Interviewer: The target is a putative pterin-4-alpha-carbinolamine dehydratase from Vibrionaceae: MLEQLTCEACSKGAEALNTQQQQRLLAELRDWQICVREGIPQLEKVFVFKNFKLAWAFADQVAHLAEAQFHHPSILLEWGKVTVTWWSHSLKGLHRNDFICAAKCDALQGLDC

The starting design is a 90-residue minibinder: GEEEELFEEFKKLVRKYASPEEAEEQIRLFEKYILLLANVLAYFRKFKRGELTEEDVERMRRYFRVTEEIYGPEILKLMEFLERVFKEAQ

Structure prediction before any mutation:
């Protein structure tokens, strides 16, 4: 289970995942999509909540997760939803760490309350 | 509303199966972490209705494991407390 793993430091020789590797890891996630922005693939999901207070609490948990893993996403907080986007800036693409952190975000959703 | 009534019922359950000191300590933790409380109440609602699935249990275990990574070991103790309370209440 990806959410049980810990993000690792990227070595200097690390390469961005190819499309086949991306799709294989994407299949282990729930409702994530790969969006390409300015030629850079990014792993993104919109999380929906009943109100702003719950959305804010979720965004805060994601921020704490990012600090614990020392790997950081974009977090967009809006009323009733949080958009989380993972990508590896140094690689201008996706790394296994992006999928590990995405899986942890899925776990933080719990019973979809 | 329904959520407030559900929380009052949940607090009665916790108070029935734990000492007064342990019950109030755990209730304060639930109030501190509103998303944790929301998830526990969703779980409690399914428990009351006999609608819990193996997937629900697994999702809650994964939730607690990751929240323990970000908030610390007291979250694991809280999970174990809830498992005990729900088992005794069956």

Where do they meet?

Designer: Mostly along binder helices 3 and 4. They cover the target's helical stretch from K53 to L65 and its C-terminal end, from K104 to the loop holding L111 and C113. All structures here are modelled, and the binding effects are predictions from scoring those models, not measurements. Each design mutates the incumbent, the best binder so far, and replaces it only by scoring above it.

Interviewer: What does L35Q+R65H do? Binder L35 rests on target A57, F58 and Q61, and R65 forms a salt bridge with target E3.

Designer: It scores far below the start. Q35 keeps the same neighbours, but H65 loses the bridge. A polar amide on a largely hydrophobic patch and a missing charge pair could both be costly.

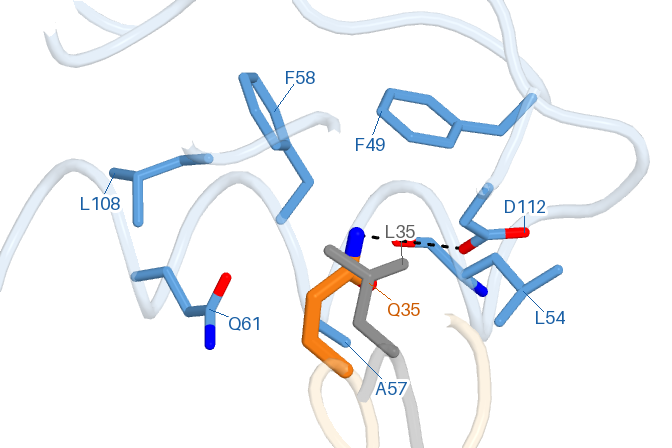
L35Q near target A57, F58 and Q61, with the old side chain gray, the new one orange and target residues blue. Here and below, any dashes link polar atoms that lie close in one sampled model; some don't hold up in repeat predictions, and the text doesn't count them.

Interviewer: And N39F+Y43W? Binder N39 hydrogen-bonds to the backbone of target L111, while Y43 lies against that leucine.

Designer: The modelled interface deteriorates sharply. W43 still meets L111, but F39 lies on target F49, A57, F58 and Q61. Its ring cannot replace the hydrogen bond and may crowd binder L35, which loses target F58.

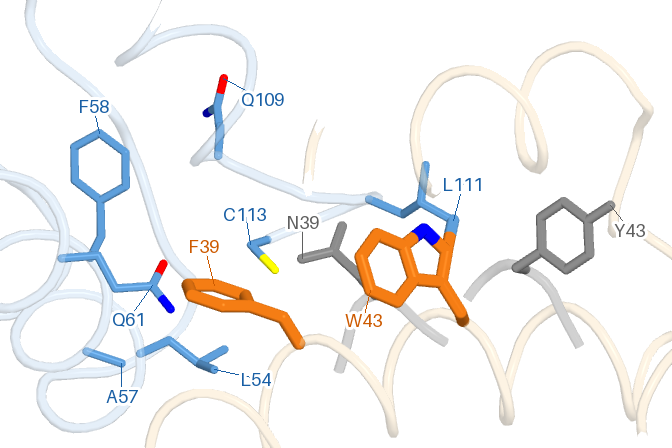
N39F+Y43W with target A57, F58, Q61 and L111.

Interviewer: E3K+E69R reverses two binder charges, which pair with target K50 and K104 respectively. What happens?

Designer: It is a far poorer predicted binder, and the model cannot place it reliably. Repulsion from the two lysines is a plausible cause, though there are no trustworthy contacts to check.

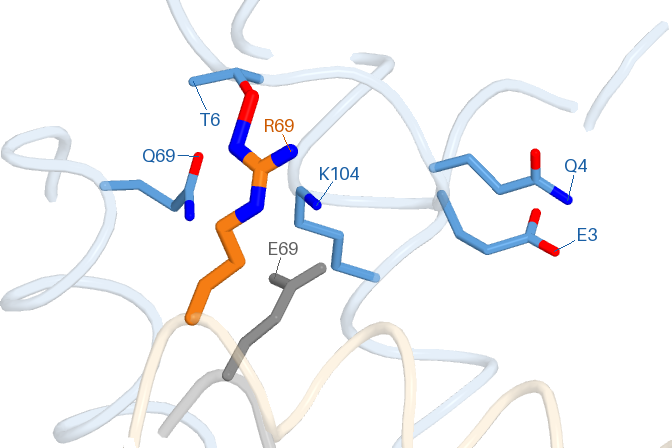
E69R with target E3, Q69 and K104.

Interviewer: What about A38H+Y63A+F86Y? Binder A38 touches target C113. Y63 hydrogen-bonds to target Q61 and covers L108 and G110, while F86 has no stable contact.

Designer: It is markedly inferior by the score. H38 meets target L54, Y86 stays uninvolved, and A63 only grazes target A107. I suspect the loss of tyrosine's ring and hydroxyl, though the mutations are not separated.

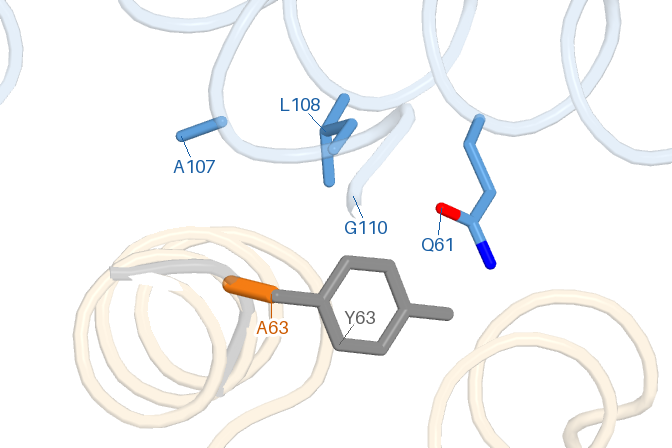
Y63A with target Q61, A107, L108 and G110.

Interviewer: L35Y+D56E enlarges the leucine on the target's A57 and F58 patch, and lengthens an aspartate beside target L111. How does it fare?

Designer: It is predicted to weaken binding greatly. E56 keeps its contact, but Y35 hardly reaches target A57, and binder N39 loses its backbone bond. Taken with the glutamine result, this suggests position 35 needs a nonpolar side chain of about leucine's size.

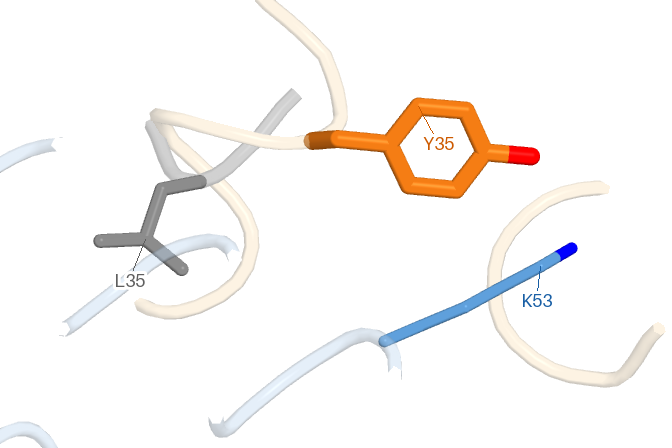
L35Y near target K53, with the old binder laid onto the new pose.

Interviewer: And A42S+R65E? Binder A42 sits against target L111, and R65 is the partner of target E3.

Designer: It scores far below the incumbent, with no dependable pose. Placing an acid opposite target E3, or a hydroxyl beside a leucine, might be responsible.

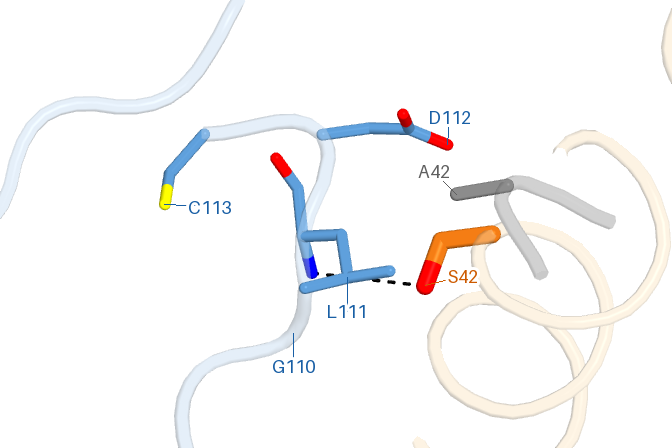
A42S with target G110, L111, D112 and C113.

Interviewer: What of Y33D+A38H+T67L? Binder Y33, in a loop, has no lasting contact. A38 touches target C113, and T67 skims target Q61 and L108.

Designer: The modelled interface improves, making this the incumbent. D33 hydrogen-bonds to target Q61, and H38 contacts target L54 and hydrogen-bonds to D112. L67 remains marginal. The added polar bonds may help, but no single mutation can take the credit.

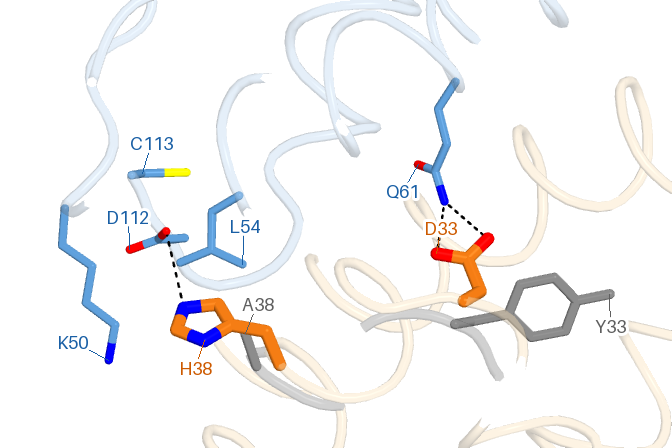
A38H+Y33D with target L54, Q61 and D112.

Interviewer: A42Y+Y63I changes the alanine beside target L111 and the tyrosine spanning target Q61, L108 and G110. What is predicted?

Designer: A poorer binder than the incumbent. Y42 reaches target L111 and D112, but binder D56 and M60 lose L111, perhaps displaced by the ring. I63 only brushes target A107 and G110 and cannot hydrogen-bond to Q61.

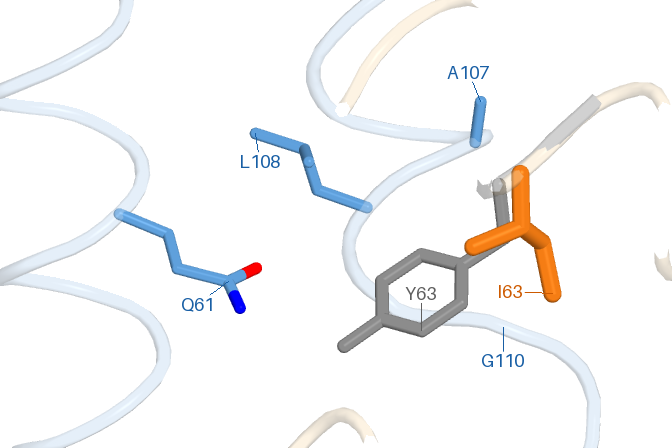
Y63I with target Q61, A107, L108 and G110.

Interviewer: And I34A+R59K? Binder I34 contacts target K53 and A57. R59 lies on target L111 and C113, close to the like-charged target R30.

Designer: This is superior by the score and becomes the incumbent. A34 retains K53. K59 keeps both packing partners, adds a hydrogen bond to the C113 backbone and no longer sits close to R30. Less repulsion and a better fit to the target's tail are likely contributors, though trimming position 34 may also matter.

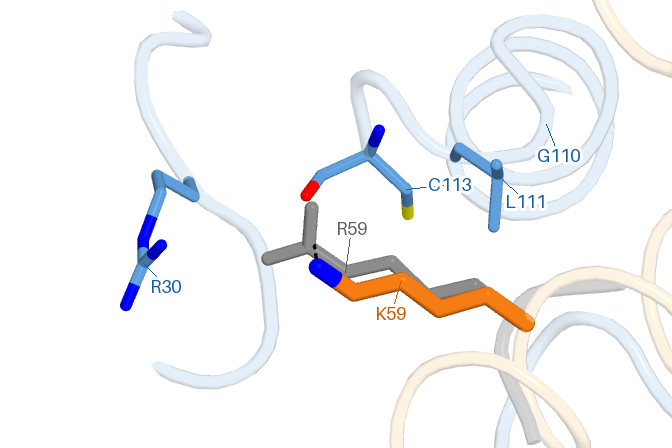
R59K with target R30, L111 and C113.

Interviewer: A34G+Y63F removes the methyl touching target K53 and the hydroxyl bonded to target Q61. What follows?

Designer: It scores below the incumbent. G34 makes only glancing contact with target L54 and A57. F63 still covers target L108 and G110 but loses the bond. The hydroxyl may therefore matter beyond the ring, although glycine could also destabilize helix 3.

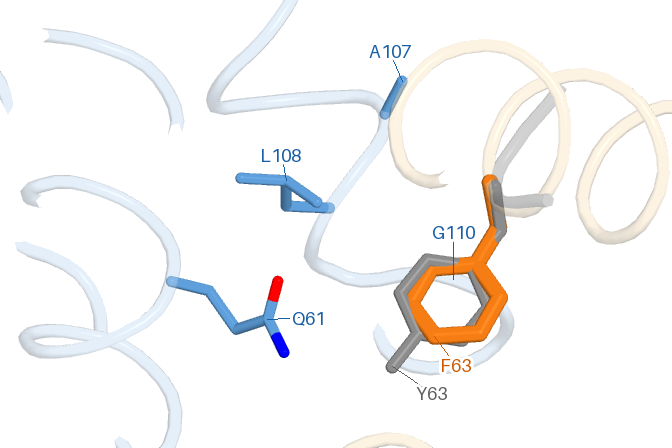
Y63F with target Q61, L108 and G110.

Interviewer: What about N39H+Y63H+L67Y? Binder N39 bonds to the target's L111 backbone, Y63 bonds to target Q61, and L67 lightly touches target Q61 and L108.

Designer: The modelled interface deteriorates badly. H39 bonds to the backbone of target L108 and Q109 instead, and Y67 adds little. H63 meets target A107 and G110, seemingly too short to reach Q61. Binder D33 also loses Q61, and K59 loses target C113, so the damage is widespread.

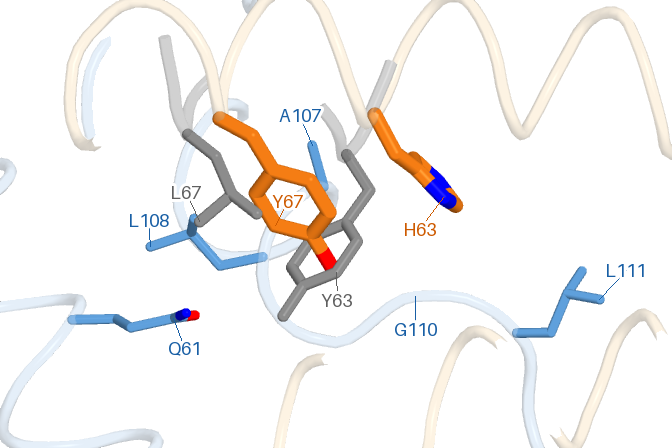
Y63H+L67Y with target Q61, A107, L108 and G110.

Interviewer: D33Y+H38A restores two starting residues. Currently D33 bonds to target Q61 and H38 touches target L54. What is the result?

Designer: The score is essentially level, so the incumbent stays. Y33 makes no persistent contact, A38 meets target L54 and C113, and binder K59 loses C113. The D33 and H38 pair appears dispensable in this background. That hints at a role for T67L in the earlier gain, though its slight contacts do not explain one.

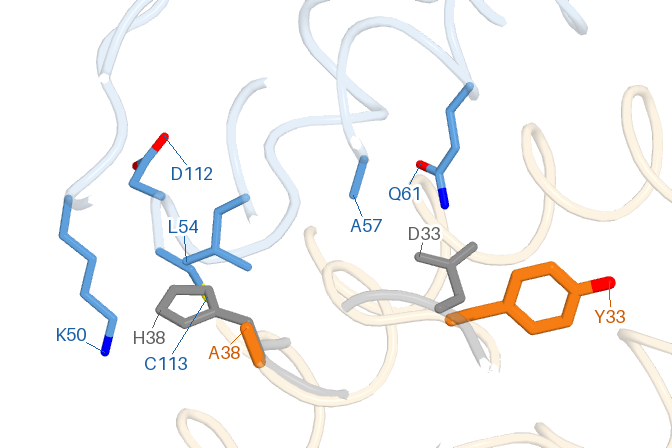
H38A+D33Y with target L54, Q61 and C113.

Interviewer: And K59F+Y71L? Binder K59 holds target L111 and C113, while Y71 leans on target H64.

Designer: It is predicted to weaken binding. L71 keeps H64, and F59 lies on target G110 and L111 without the C113 backbone bond. A flexible polar side chain probably suits this tail better than a rigid ring, though the smaller residue at 71 may share the blame.

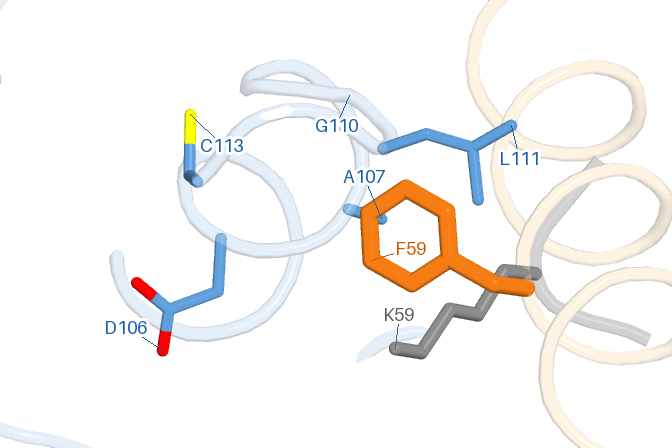
K59F with target G110, L111 and C113.

Interviewer: How about Y43R+L67M? Binder Y43 rests on target L111, and L67 is just within reach of target Q61 and L108.

Designer: It is a much poorer predicted binder. R43 still meets L111, and M67 actually makes fuller contact with both its neighbours. However, binder K59 loses target C113 and Y63 loses target G110. The target's tail may be disturbed, but the contacts do not clearly explain so large a drop.

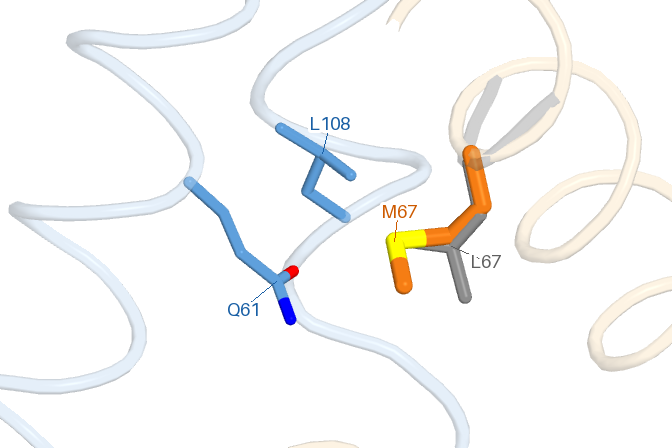
L67M with target Q61 and L108.

Interviewer: What does M60Q+V66I do? Binder M60 lies against target L111, and V66 against target K104 and L108.

Designer: Predicted binding is about unchanged, and neither mutation is kept. Q60 nearly loses L111, while I66 adds target A107. The effects may cancel, or both may be small.

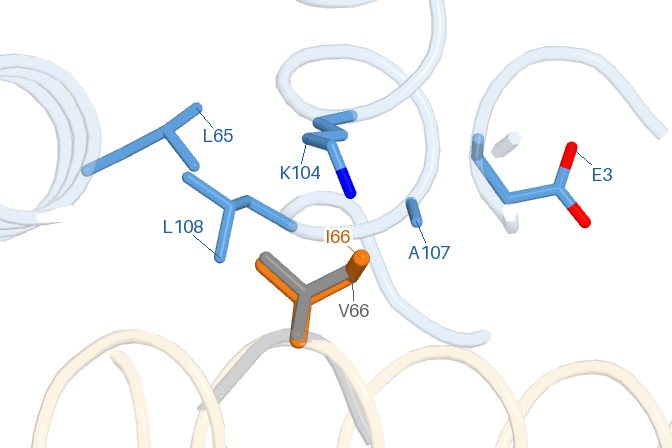
V66I with target K104, A107 and L108.

Interviewer: And F30M+Y43F? Binder F30, in helix 2, has no consistent target contact, and Y43 sits on target L111.

Designer: It scores above the incumbent and replaces it. M30 stays out of the interface, and F43 only just touches L111. Binder K46 now contacts that leucine, K59 adds a bond to its backbone, and N39 switches its bond to the target's L108 backbone. The gain may come indirectly, from the tail settling differently, and either mutation could cause it.

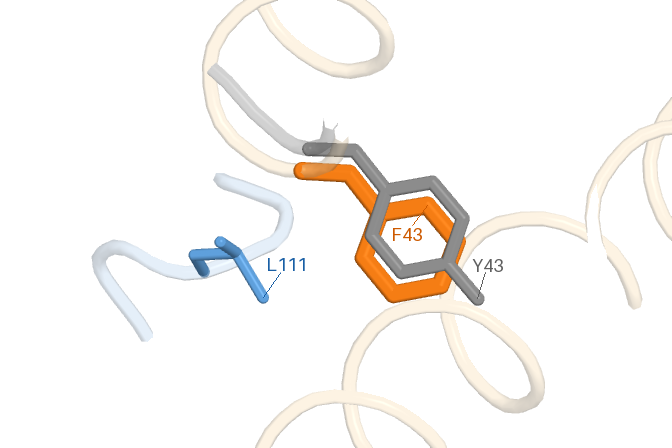
Y43F with target L111.

Interviewer: Which design is best overall?

Designer: That last one, which scores far above the start and has a confidently predicted interface. It carries F30M+Y33D+I34A+A38H+Y43F+R59K+T67L: GEEEELFEEFKKLVRKYASPEEAEEQIRLMEKDALLLHNVLAFFRKFKRGELTEEDVEKMRRYFRVLEEIYGPEILKLMEFLERVFKEAQ

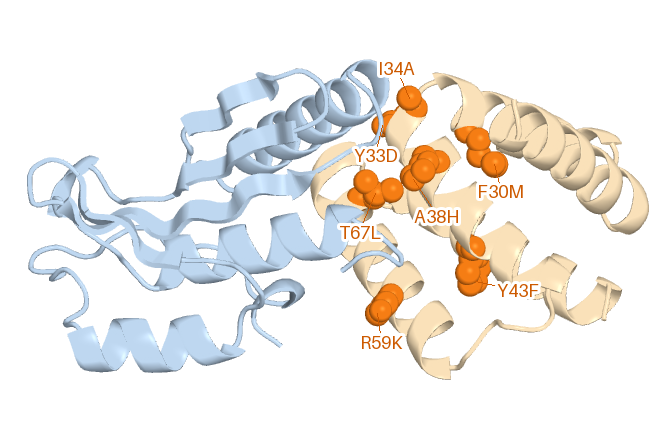
The whole final complex, with the target pale blue, the binder pale orange and side chains that differ from the start as orange spheres.

Interviewer: What does this target want from a binder?

Designer: Because the mutations come in groups, each preference is an inference. The predictions favor leucine at binder 35, on target A57 and F58, and tyrosine at 63, covering target L108 and G110 while bonding to Q61. Binder V66 and I70 supply further nonpolar contact, with target L108 and L65 respectively.

At the target's tail, they favor asparagine at 39 and lysine at 59 for backbone hydrogen bonds, with binder K46, D56 and M60 around target L111. Alanine suits 34 and 42, phenylalanine 43 and leucine 67, while 33 and 38 appear more forgiving.

At the edges, they favor complementary charges: binder E3 and E69 opposite target K50 and K104, and binder R62 opposite target E3, with arginine also retained at 65. They disfavor reversing charges at 3, 65 or 69, putting rings at 35, 39, 42 or 59, and giving up the tyrosine at 63.